Interviewer: The nanobody covers a patch of N-formylglutamate amidohydrolase from Candidatus Dojkabacteria where the chain's first residues, a strand, a loop and several helices meet. Everything said here about binding comes from computed structure predictions, not from measurements. Numbering runs straight along each chain.

Target sequence: MKRNEYVEIIEGRIPVLLSAPHVYPHRRPSLTLSYKGGEEFTDMIVREICGNTGAWGIIQAKETPFDPNYHKIMDNPYKEAVAQIIKIGNITKFLDIHGLNLSNEYDLGIYYPSKYFKSINLSKDISNAVDKGKLRGINSCIFRLNDDLEETLGEYVASELKVPSVQLEVARYIRESDKLRNAFIGNLSEYVLL

Starting nanobody, the first parent sequence: QVQLQESGGGLVQSGGSLRLSCAASRNIFEFFVMGWYRQAPGNQRELVASITSTGRIDYVDSVKGRFTISRDIAENTVYLQMNSLNPEDTAVYYCKGNRIEGSVFEEYWGKGTQVTVSS

Modelled complex:
Amino acid sequence: MKRNEYVEIIEGRIPVLLSAPHVYPHRRPSLTLSYKGGEEFTDMIVREICGNTGAWGIIQAKETPFDPNYHKIMDNPYKEAVAQIIKIGNITKFLDIHGLNLSNEYDLGIYYPSKYFKSINLSKDISNAVDKGKLRGINSCIFRLNDDLEETLGEYVASELKVPSVQLEVARYIRESDKLRNAFIGNLSEYVLL
Amino acid sequence: QVQLQESGGGLVQSGGSLRLSCAASRNIFEFFVMGWYRQAPGNQRELVASITSTGRIDYVDSVKGRFTISRDIAENTVYLQMNSLNPEDTAVYYCKGNRIEGSVFEEYWGKGTQVTVSS
């Protein structure tokens, strides 16, 4: 028996799972490209929400030679751990925390999987929950994921495990600002506790 | 204590068949995914076939149509039926399962069973 080095688990007590799969550099499925950079502060967001709420957490623990958000489950120990946590914790909502890498015309991308209708309601709930306090007026855009191969975490969780899921793409300027990051954490924590 | 034990390896002529078994000491549904890996001398261990607790099956391209993974839930056993074997299939075959214990994600491997395919 051997502890998996790529996966950190935060044990929770409520049926919500938060994920930060791109904290560190990772390789895309093609393997013809160099490692993609990490999405800074996504681990802090997950840790702090879990601490505030008692939600389950899963975090990329170090640089991976694979992309935790891709591949078939047997090639992806992060995705397998997600699937097991969902069973153990009786998870009813999956929130996958990512970072926007480039300047965009929106501050928060909310991507719902195409293959489970309850995910679109979750995306709307989160859009409303974040738009308050110091983040009032945040430009949130809701997008449908279109991944018929079911290789992304959100598509796999929604289609195979029938758990509402969203992929949240948080703007870099929000993640880097202590003030704005803490507002995002607080707003989302309040939603998780509902 | 979780244990996985492979059996069914051996020497077989090219074109022949073998069936590998992986007996688990616990209910196999405690492993969301179970799978077979192989390692030839001087090579990295590679995935061969996998089956999830929901019944989804995947194979590496080199064995599709020749190998079949299956399970017997009552016997807590996962099988690999290997047909049309060729010398390139020669390797030690390992059974793997992963399981969360508390907040730790642990890998469980069998000791391996040797498969040798003669020309």

What does that patch offer a binder?

Designer: Mostly nonpolar ground with charges around it. The target's Val7, Ile9, Pro77, Ala81 and Ile88 are greasy, Met1 and Met74 lie towards the edges, and Glu80, Glu150 and Glu160 add negative charge. In the starting model, the binder's CDR3 does most of the work. Its Phe105 lies against target Asn4, Val7, Pro77, Glu80 and Ala81, and its Ile100 against Ile9, Gln84 and Ile88.

Interviewer: The first round brings Ser50Thr/Gly102Gln/Phe105Tyr/Glu106Thr. Describe how this variant binds compared with the parent sequence.

Designer: It is predicted to bind far more weakly, so the parent sequence stays. In CDR2, Ser50 touches target Met74. In CDR3, Gly102 only grazes Glu11, Glu106 rests on Met1, and Phe105 holds the broad contact I just described, plus backbone pairing with Asn4. The variant gets no dependable placement, so its new contacts are unknown. Tyrosine's extra polarity may suit that nonpolar site poorly, but four mutations arrive together and none can be singled out.

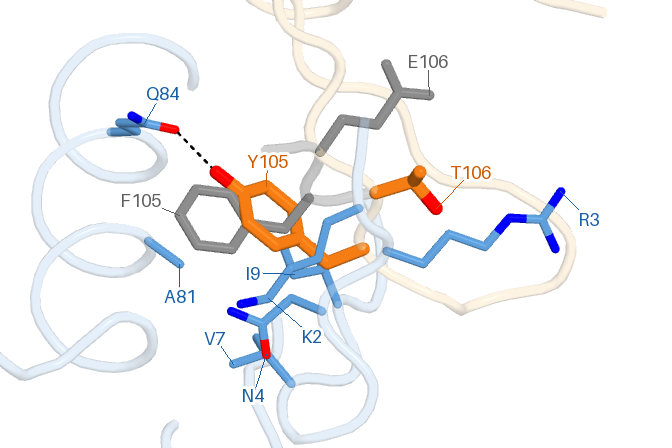
Phe105Tyr and Glu106Thr near target Lys2, Arg3, Asn4, Val7, Ile9, Ala81 and Gln84, with the old side chains gray, the new ones orange and the target's residues blue. In every panel, a dashed line is a polar contact in that particular model; a bond that most other predictions lack is treated as absent in the text.

Interviewer: Next, Phe29Gln/Thr52Ala/Asn98Phe/Arg99Tyr. Should I expect a boost in binding?

Designer: No, expect a steep decline, by the predictions; the parent sequence is unchanged. Asn98, in CDR3, matters most on paper: its side chain hydrogen-bonds to target Glu80 and its backbone to Gln84. Phe29 in CDR1, Thr52 in CDR2 and Arg99 in CDR3 merely brush Lys87, Ile73 and Gln84. Again the model can't settle the complex. Phenylalanine is much bulkier than asparagine, so crowding at 98 is a plausible contributor.

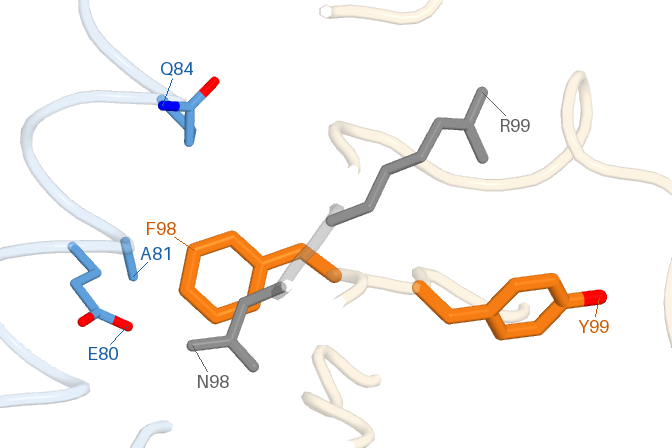
Asn98Phe and Arg99Tyr beside target Glu80, Ala81 and Gln84.

Interviewer: Now Glu107Asp/Tyr108Gln, at the end of CDR3. Would this variant lose its grip on the target?

Designer: Yes, its grip is predicted to loosen badly, and the parent sequence holds. Glu107 pairs backbone to backbone with target Lys2 and reaches Asn4 with its side chain, while Tyr108 covers Met1. No trustworthy pose emerges for the variant. Aspartate keeps the charge but is shorter, and glutamine lacks the aromatic ring, so both contacts may suffer.

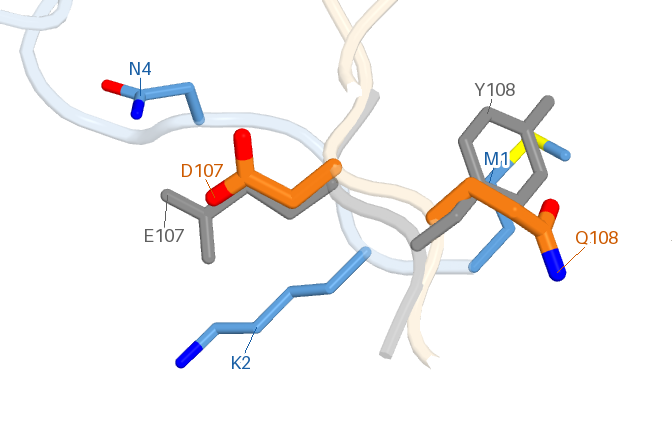
Glu107Asp and Tyr108Gln beside target Met1, Lys2 and Asn4.

Interviewer: How does Phe29Tyr/Arg56Tyr bind, set against the parent sequence?

Designer: Much more weakly, according to the model, so it isn't carried forward. Arg56, in CDR2, forms salt bridges with target Glu150 and Glu160; Phe29 just skims Lys87. The variant's own contacts can't be read with any confidence. Tyrosine has no positive charge to offer those two glutamates, which is the likeliest reason.

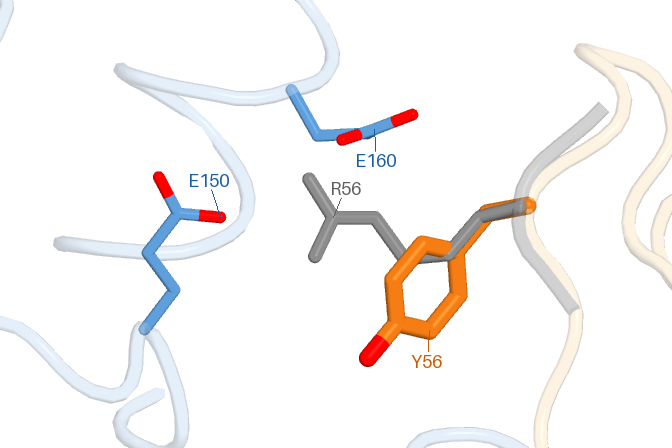
Arg56Tyr laid onto the earlier design's pose, near target Glu150 and Glu160.

Interviewer: This round combines Val33Ser/Thr52Ser/Ser103Ala/Glu106Leu. Is a boost likely?

Designer: Yes, a clear boost is predicted, and this becomes the parent sequence. In CDR1, Val33 touches target Ile73, Met74 and Glu80, and Ser33 keeps only Glu80. In CDR2, Ser52 settles against Ile73, which Thr52 barely meets. In CDR3, Ala103 stays on Ile9 and Leu106 stays on Met1, where a nonpolar side chain plausibly fits better than a charged one. Nearby, Ser53 gains backbone and side-chain hydrogen bonds to Glu80, and Phe31 gains contact with Lys87. Phe32 leaves Gln84, and Asn98 gives up its bond to Glu80. The credit is shared.

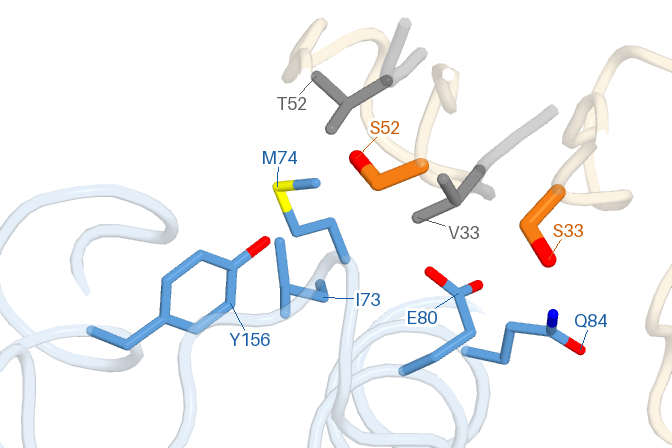
Val33Ser and Thr52Ser near target Ile73, Met74, Glu80, Gln84 and Tyr156.

Interviewer: If Asp58Glu/Tyr108Phe were made, would it lose grip?

Designer: Yes, somewhat: the prediction is plainly worse, though no collapse, and the parent sequence stays. Oddly, both sites keep their partners. Residue 58, in CDR2, still meets target Met74, and residue 108 still covers Met1. The changes are elsewhere: Phe31 leaves Lys87, Ser33 leaves Glu80 and Ser52 leaves Ile73, while Phe32 gains Ala83 and Gln84, and Asn98's side chain bonds to Gln84. The contacts don't show which mutation is responsible.

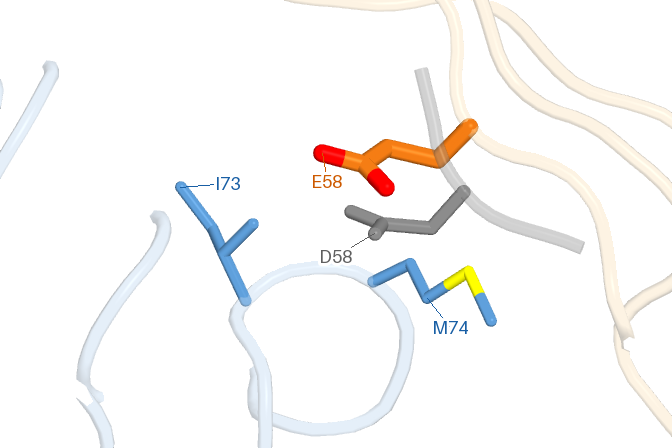
Asp58Glu near target Ile73 and Met74.

Interviewer: Describe how Arg99Leu/Ile100Gln binds compared with the parent sequence.

Designer: Far more weakly, the predictions say, so it is dropped. Ile100 now nestles among target Ile9, Ala81, Gln84, Ile85 and Ile88, and its backbone bonds to Gln84. Arg99 only brushes Gln84. The variant has no settled pose. Putting polar glutamine into such a greasy pocket is the probable problem.

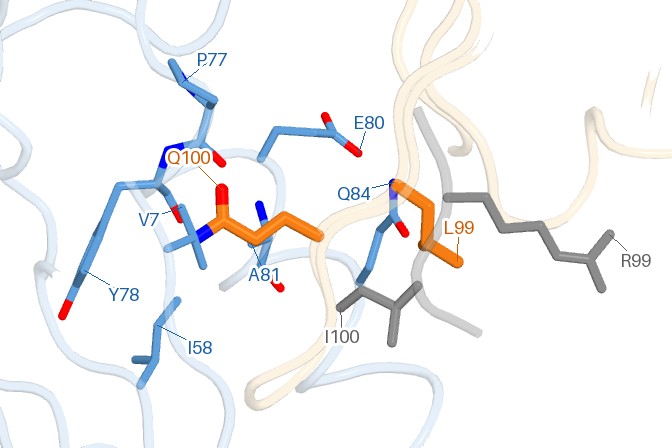
Arg99Leu and Ile100Gln laid onto the earlier design's pose, near target Val7, Ile58, Pro77, Tyr78, Glu80, Ala81 and Gln84.

Interviewer: And Phe31Leu/Ser33Tyr/Asn98His/Ile100Gly: should I expect improvement?

Designer: No, a large decline is predicted, and the parent sequence remains. Before the change, Phe31 lies on target Lys87, Ser33 on Glu80, Asn98 bonds to Gln84 through its backbone, and Ile100 fills its pocket. Afterwards no arrangement can be relied on. Glycine has no side chain to fill that pocket, a likely part of the cost, though the other three mutations may add to it.

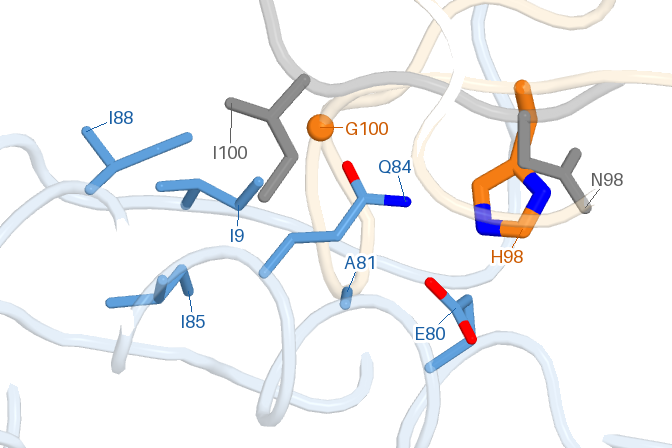
Asn98His and Ile100Gly laid onto the earlier design's pose, near target Ile9, Glu80, Ala81, Gln84, Ile85 and Ile88.

Interviewer: Take Ala103Ser/Phe105Tyr, both in CDR3. Does the grip loosen?

Designer: Yes, heavily, in the model's estimate, and the parent sequence stands. This time the pose is readable. Tyr105 keeps its backbone pairing with target Asn4 and its contact with Asn4, Val7, Pro77 and Ala81, and trades packing against Glu80 for a hydrogen bond to it. Ser103 only grazes Ile9 and Glu11, where Ala103 sits firmly on Ile9. Phe31, Ser52 and Ser53 also lose contacts with Lys87, Ile73 and Glu80. Perhaps the added polarity costs more than the new bond repays.

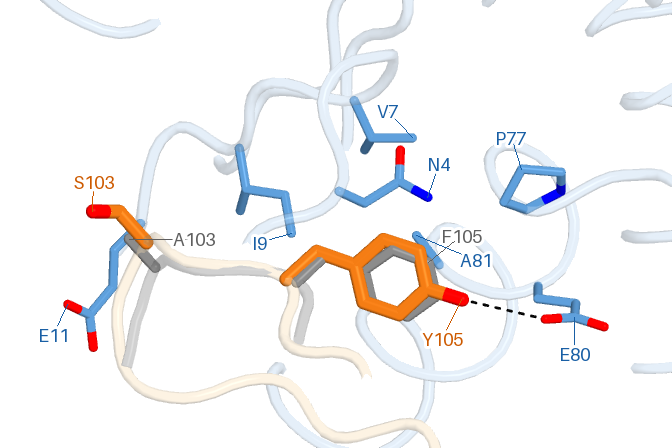
Ala103Ser and Phe105Tyr near target Asn4, Val7, Ile9, Glu11, Pro77, Glu80 and Ala81.

Interviewer: How does Phe29Leu/Arg99Ala compare with the parent sequence?

Designer: It is predicted to bind more tightly, by a clear margin, and becomes the new parent sequence. The mutated sites hardly explain it. Residue 29 has no lasting target contact before or after, and residue 99 only brushes Gln84 either way. Elsewhere, Phe31's backbone gains a hydrogen bond to Gln84, and Ala103 meets Glu11. Which mutation helps, or whether both do, stays open.

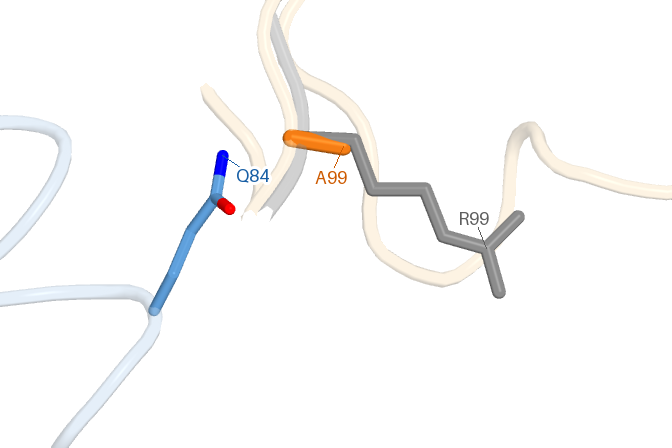
Arg99Ala near target Gln84.

Interviewer: Would Ser33Gln/Ala103Asp/Glu107Gly/Tyr108His bring a boost?

Designer: No, expect a severe drop, on the predictions; the parent sequence is kept. Ser33 rests on target Glu80, Ala103 on Glu11 and Tyr108 on Met1, while Glu107 engages both Lys2 and Asn4. The variant's pose is too uncertain to interpret. Asp103 would bring a negative charge close to Glu11, so repulsion is one plausible cause among four mutations.

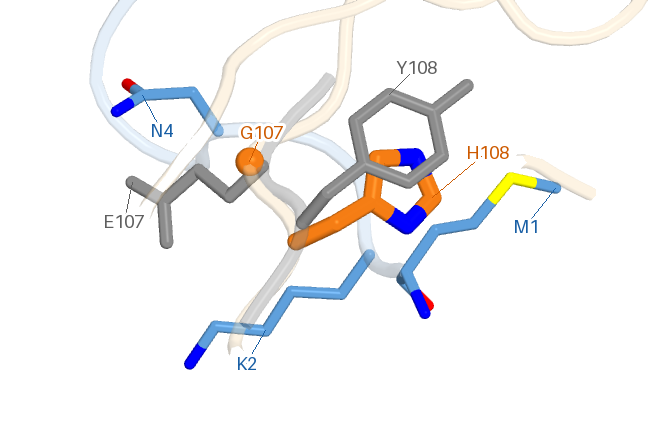
Glu107Gly and Tyr108His laid onto the earlier design's pose, near target Met1, Lys2 and Asn4.

Interviewer: Next is Glu30Gln/Ile100Gly/Phe105Met/Tyr108Val. Would it lose its hold?

Designer: Yes, very markedly, as modelled, so the parent sequence carries on. Glu30, in CDR1, bonds to target Lys87 through its backbone. The other three supply much of CDR3's nonpolar contact: Ile100 in its pocket, Phe105 across Asn4 to Ala81, Tyr108 on Met1. No firm pose replaces them. Losing two aromatic rings and the isoleucine side chain together probably strips away too much surface.

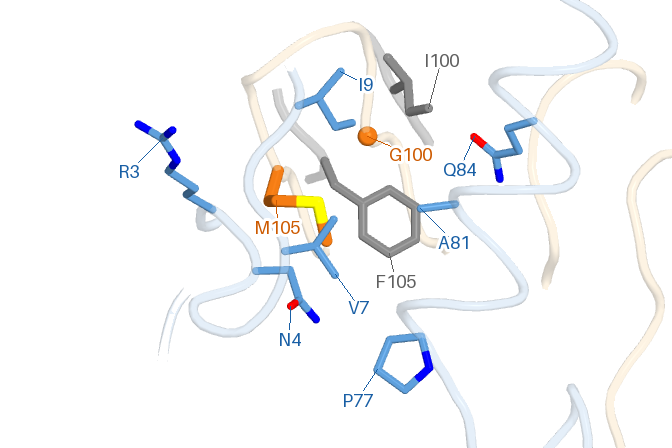
Ile100Gly and Phe105Met laid onto the earlier design's pose, near target Arg3, Asn4, Val7, Ile9, Pro77, Ala81 and Gln84.

Interviewer: Describe the binding of Phe31Ile/Ser53Asp relative to the parent sequence.

Designer: Weaker, by a plain but not drastic margin, is the prediction, and the parent sequence stays. Phe31 bonds to target Gln84 through its backbone and lies on Lys87; Ile31 has no steady contact. Ser53 gives up two hydrogen bonds to Glu80, and Asp53 instead bonds to Gln84 and forms a salt bridge with Lys87. Further off, Glu30 loses its bond to Lys87 and Arg56 a salt bridge with Glu151, though Phe32 gains Glu80 and Gln84. Aspartate's charge probably keeps it from Glu80.

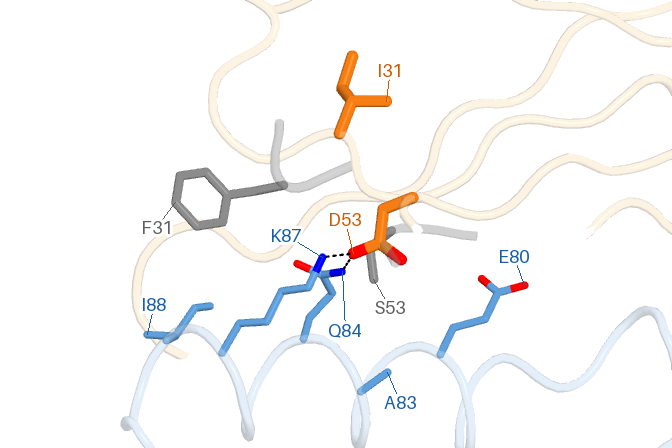
Phe31Ile and Ser53Asp near target Glu80, Ala83, Gln84, Lys87 and Ile88.

Interviewer: Thr54Tyr/Glu107Gln: is a gain likely?

Designer: No, the predictions point to a sharp decline, and the parent sequence is retained. Thr54, in CDR2, lightly touches target Ala83, Tyr156 and Leu161. Glu107 holds Lys2 and Asn4. The variant has no pose worth reading. Glutamine matches glutamate in size but lacks its charge, which may matter beside Lys2; the bulkier Tyr54 could equally be at fault.

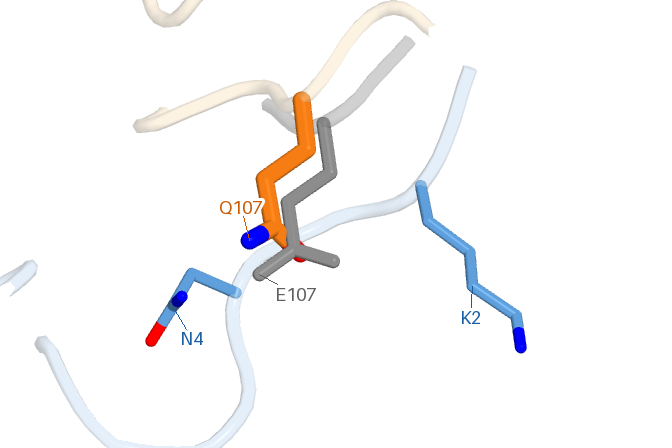
Glu107Gln near target Lys2 and Asn4.

Interviewer: If Asn98Ser/Gly102Arg were made, would the grip suffer?

Designer: No, it is predicted to tighten clearly, and this variant becomes the parent sequence. Ser98 keeps the backbone hydrogen bond to target Gln84 that Asn98 makes. Residue 102 has no steady contact, as glycine or as arginine. Phe31 even loses its bond to Gln84 and its place on Lys87. So the contacts don't account for the gain, and the two mutations can't be separated.

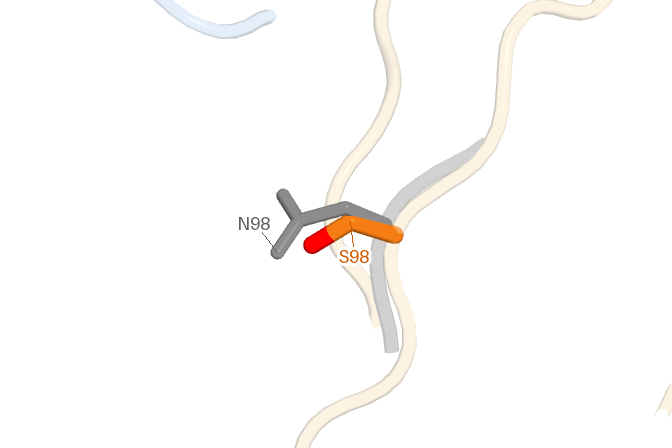
Asn98Ser in the binder's CDR3, with no target residue close enough to be drawn.

Interviewer: How does Phe31Trp/Ser33Asp/Ser53Thr/Thr54Pro bind next to the parent sequence?

Designer: Far more weakly, by prediction, and it goes no further. Asp33 places a negative charge near target Glu80, a likely source of repulsion. Thr53 swaps Ser53's bonds to Glu80 for one to Lys87. Pro54 leaves Leu161 and just grazes Lys87, and Trp31 finds nothing steady. Lys96 and Ser98 do gain contacts with Glu80, but Glu30, Asp58 and Leu106 lose theirs with Lys87, Met74 and Arg3.

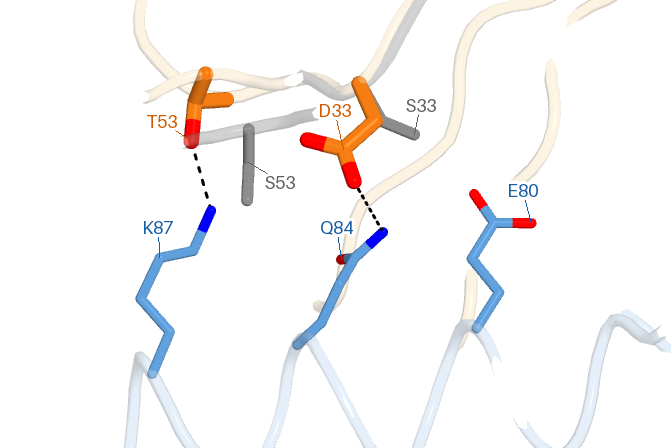
Ser33Asp and Ser53Thr near target Glu80, Gln84 and Lys87, with the old binder laid onto the new pose.

Interviewer: And Glu30Tyr/Ser50Tyr: should I expect a boost?

Designer: No, expect roughly no change, so the parent sequence stays. Yet the model shows more contact. Tyr30 keeps the backbone bond to target Lys87 and also lies against it. Tyr50 covers Ile73 and Met74 and bonds to Glu80, where Ser50 barely meets Met74. Phe31 regains its backbone bond to Gln84. The contacts don't say what offsets these gains.

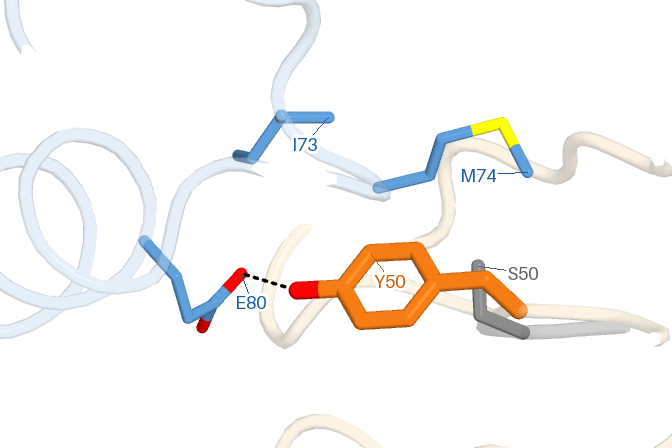
Ser50Tyr near target Ile73, Met74 and Glu80.

Interviewer: Which design is best overall?

Designer: The Asn98Ser/Gly102Arg variant, predicted to bind far better than the start. It also carries Phe29Leu, Val33Ser, Thr52Ser, Arg99Ala, Ser103Ala and Glu106Leu.

Final nanobody: QVQLQESGGGLVQSGGSLRLSCAASRNILEFFSMGWYRQAPGNQRELVASISSTGRIDYVDSVKGRFTISRDIAENTVYLQMNSLNPEDTAVYYCKGSAIERAVFLEYWGKGTQVTVSS

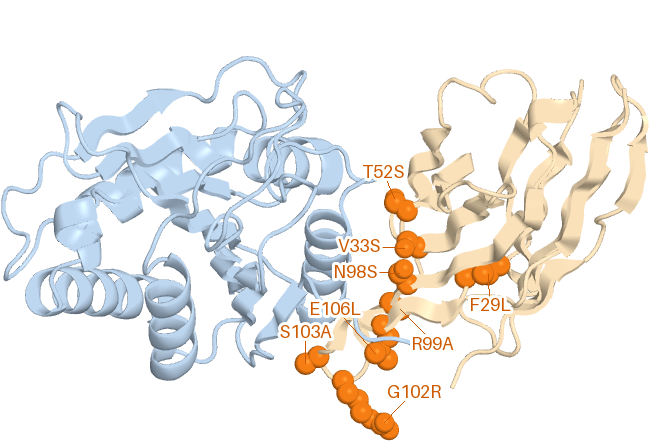
The whole final complex, with the target pale blue, the binder pale orange and the side chains that differ from the start shown as orange spheres.

Interviewer: So what does this target want from a binder?

Designer: The predictions favor a CDR3 that is greasy at its core. Position 100 wants isoleucine in the pocket around target Ile9, Ala81 and Ile88; glutamine and glycine appear only in failing variants. Position 105 wants phenylalanine, since tyrosine and methionine both come with large losses. Keep Glu107 for Lys2 and Asn4, and Tyr108 for Met1: every variant that changes either is predicted to be worse. Leucine at 106 and alanine at 103 belong to the best design.

Small residues look favored at 33, 53 and 98, with Ser53 bonding to Glu80. Avoid adding negative charge near Glu80 or Glu11, and be wary of bulk at 33 and 98. Arg56 seems worth keeping, though its salt bridges shift between models. Positions 29, 99 and 102 make little direct contact, yet they change in improved designs, so contact alone is an incomplete guide.

Most of these mutations were tested in company, so treat each preference as a lead, not a proven rule.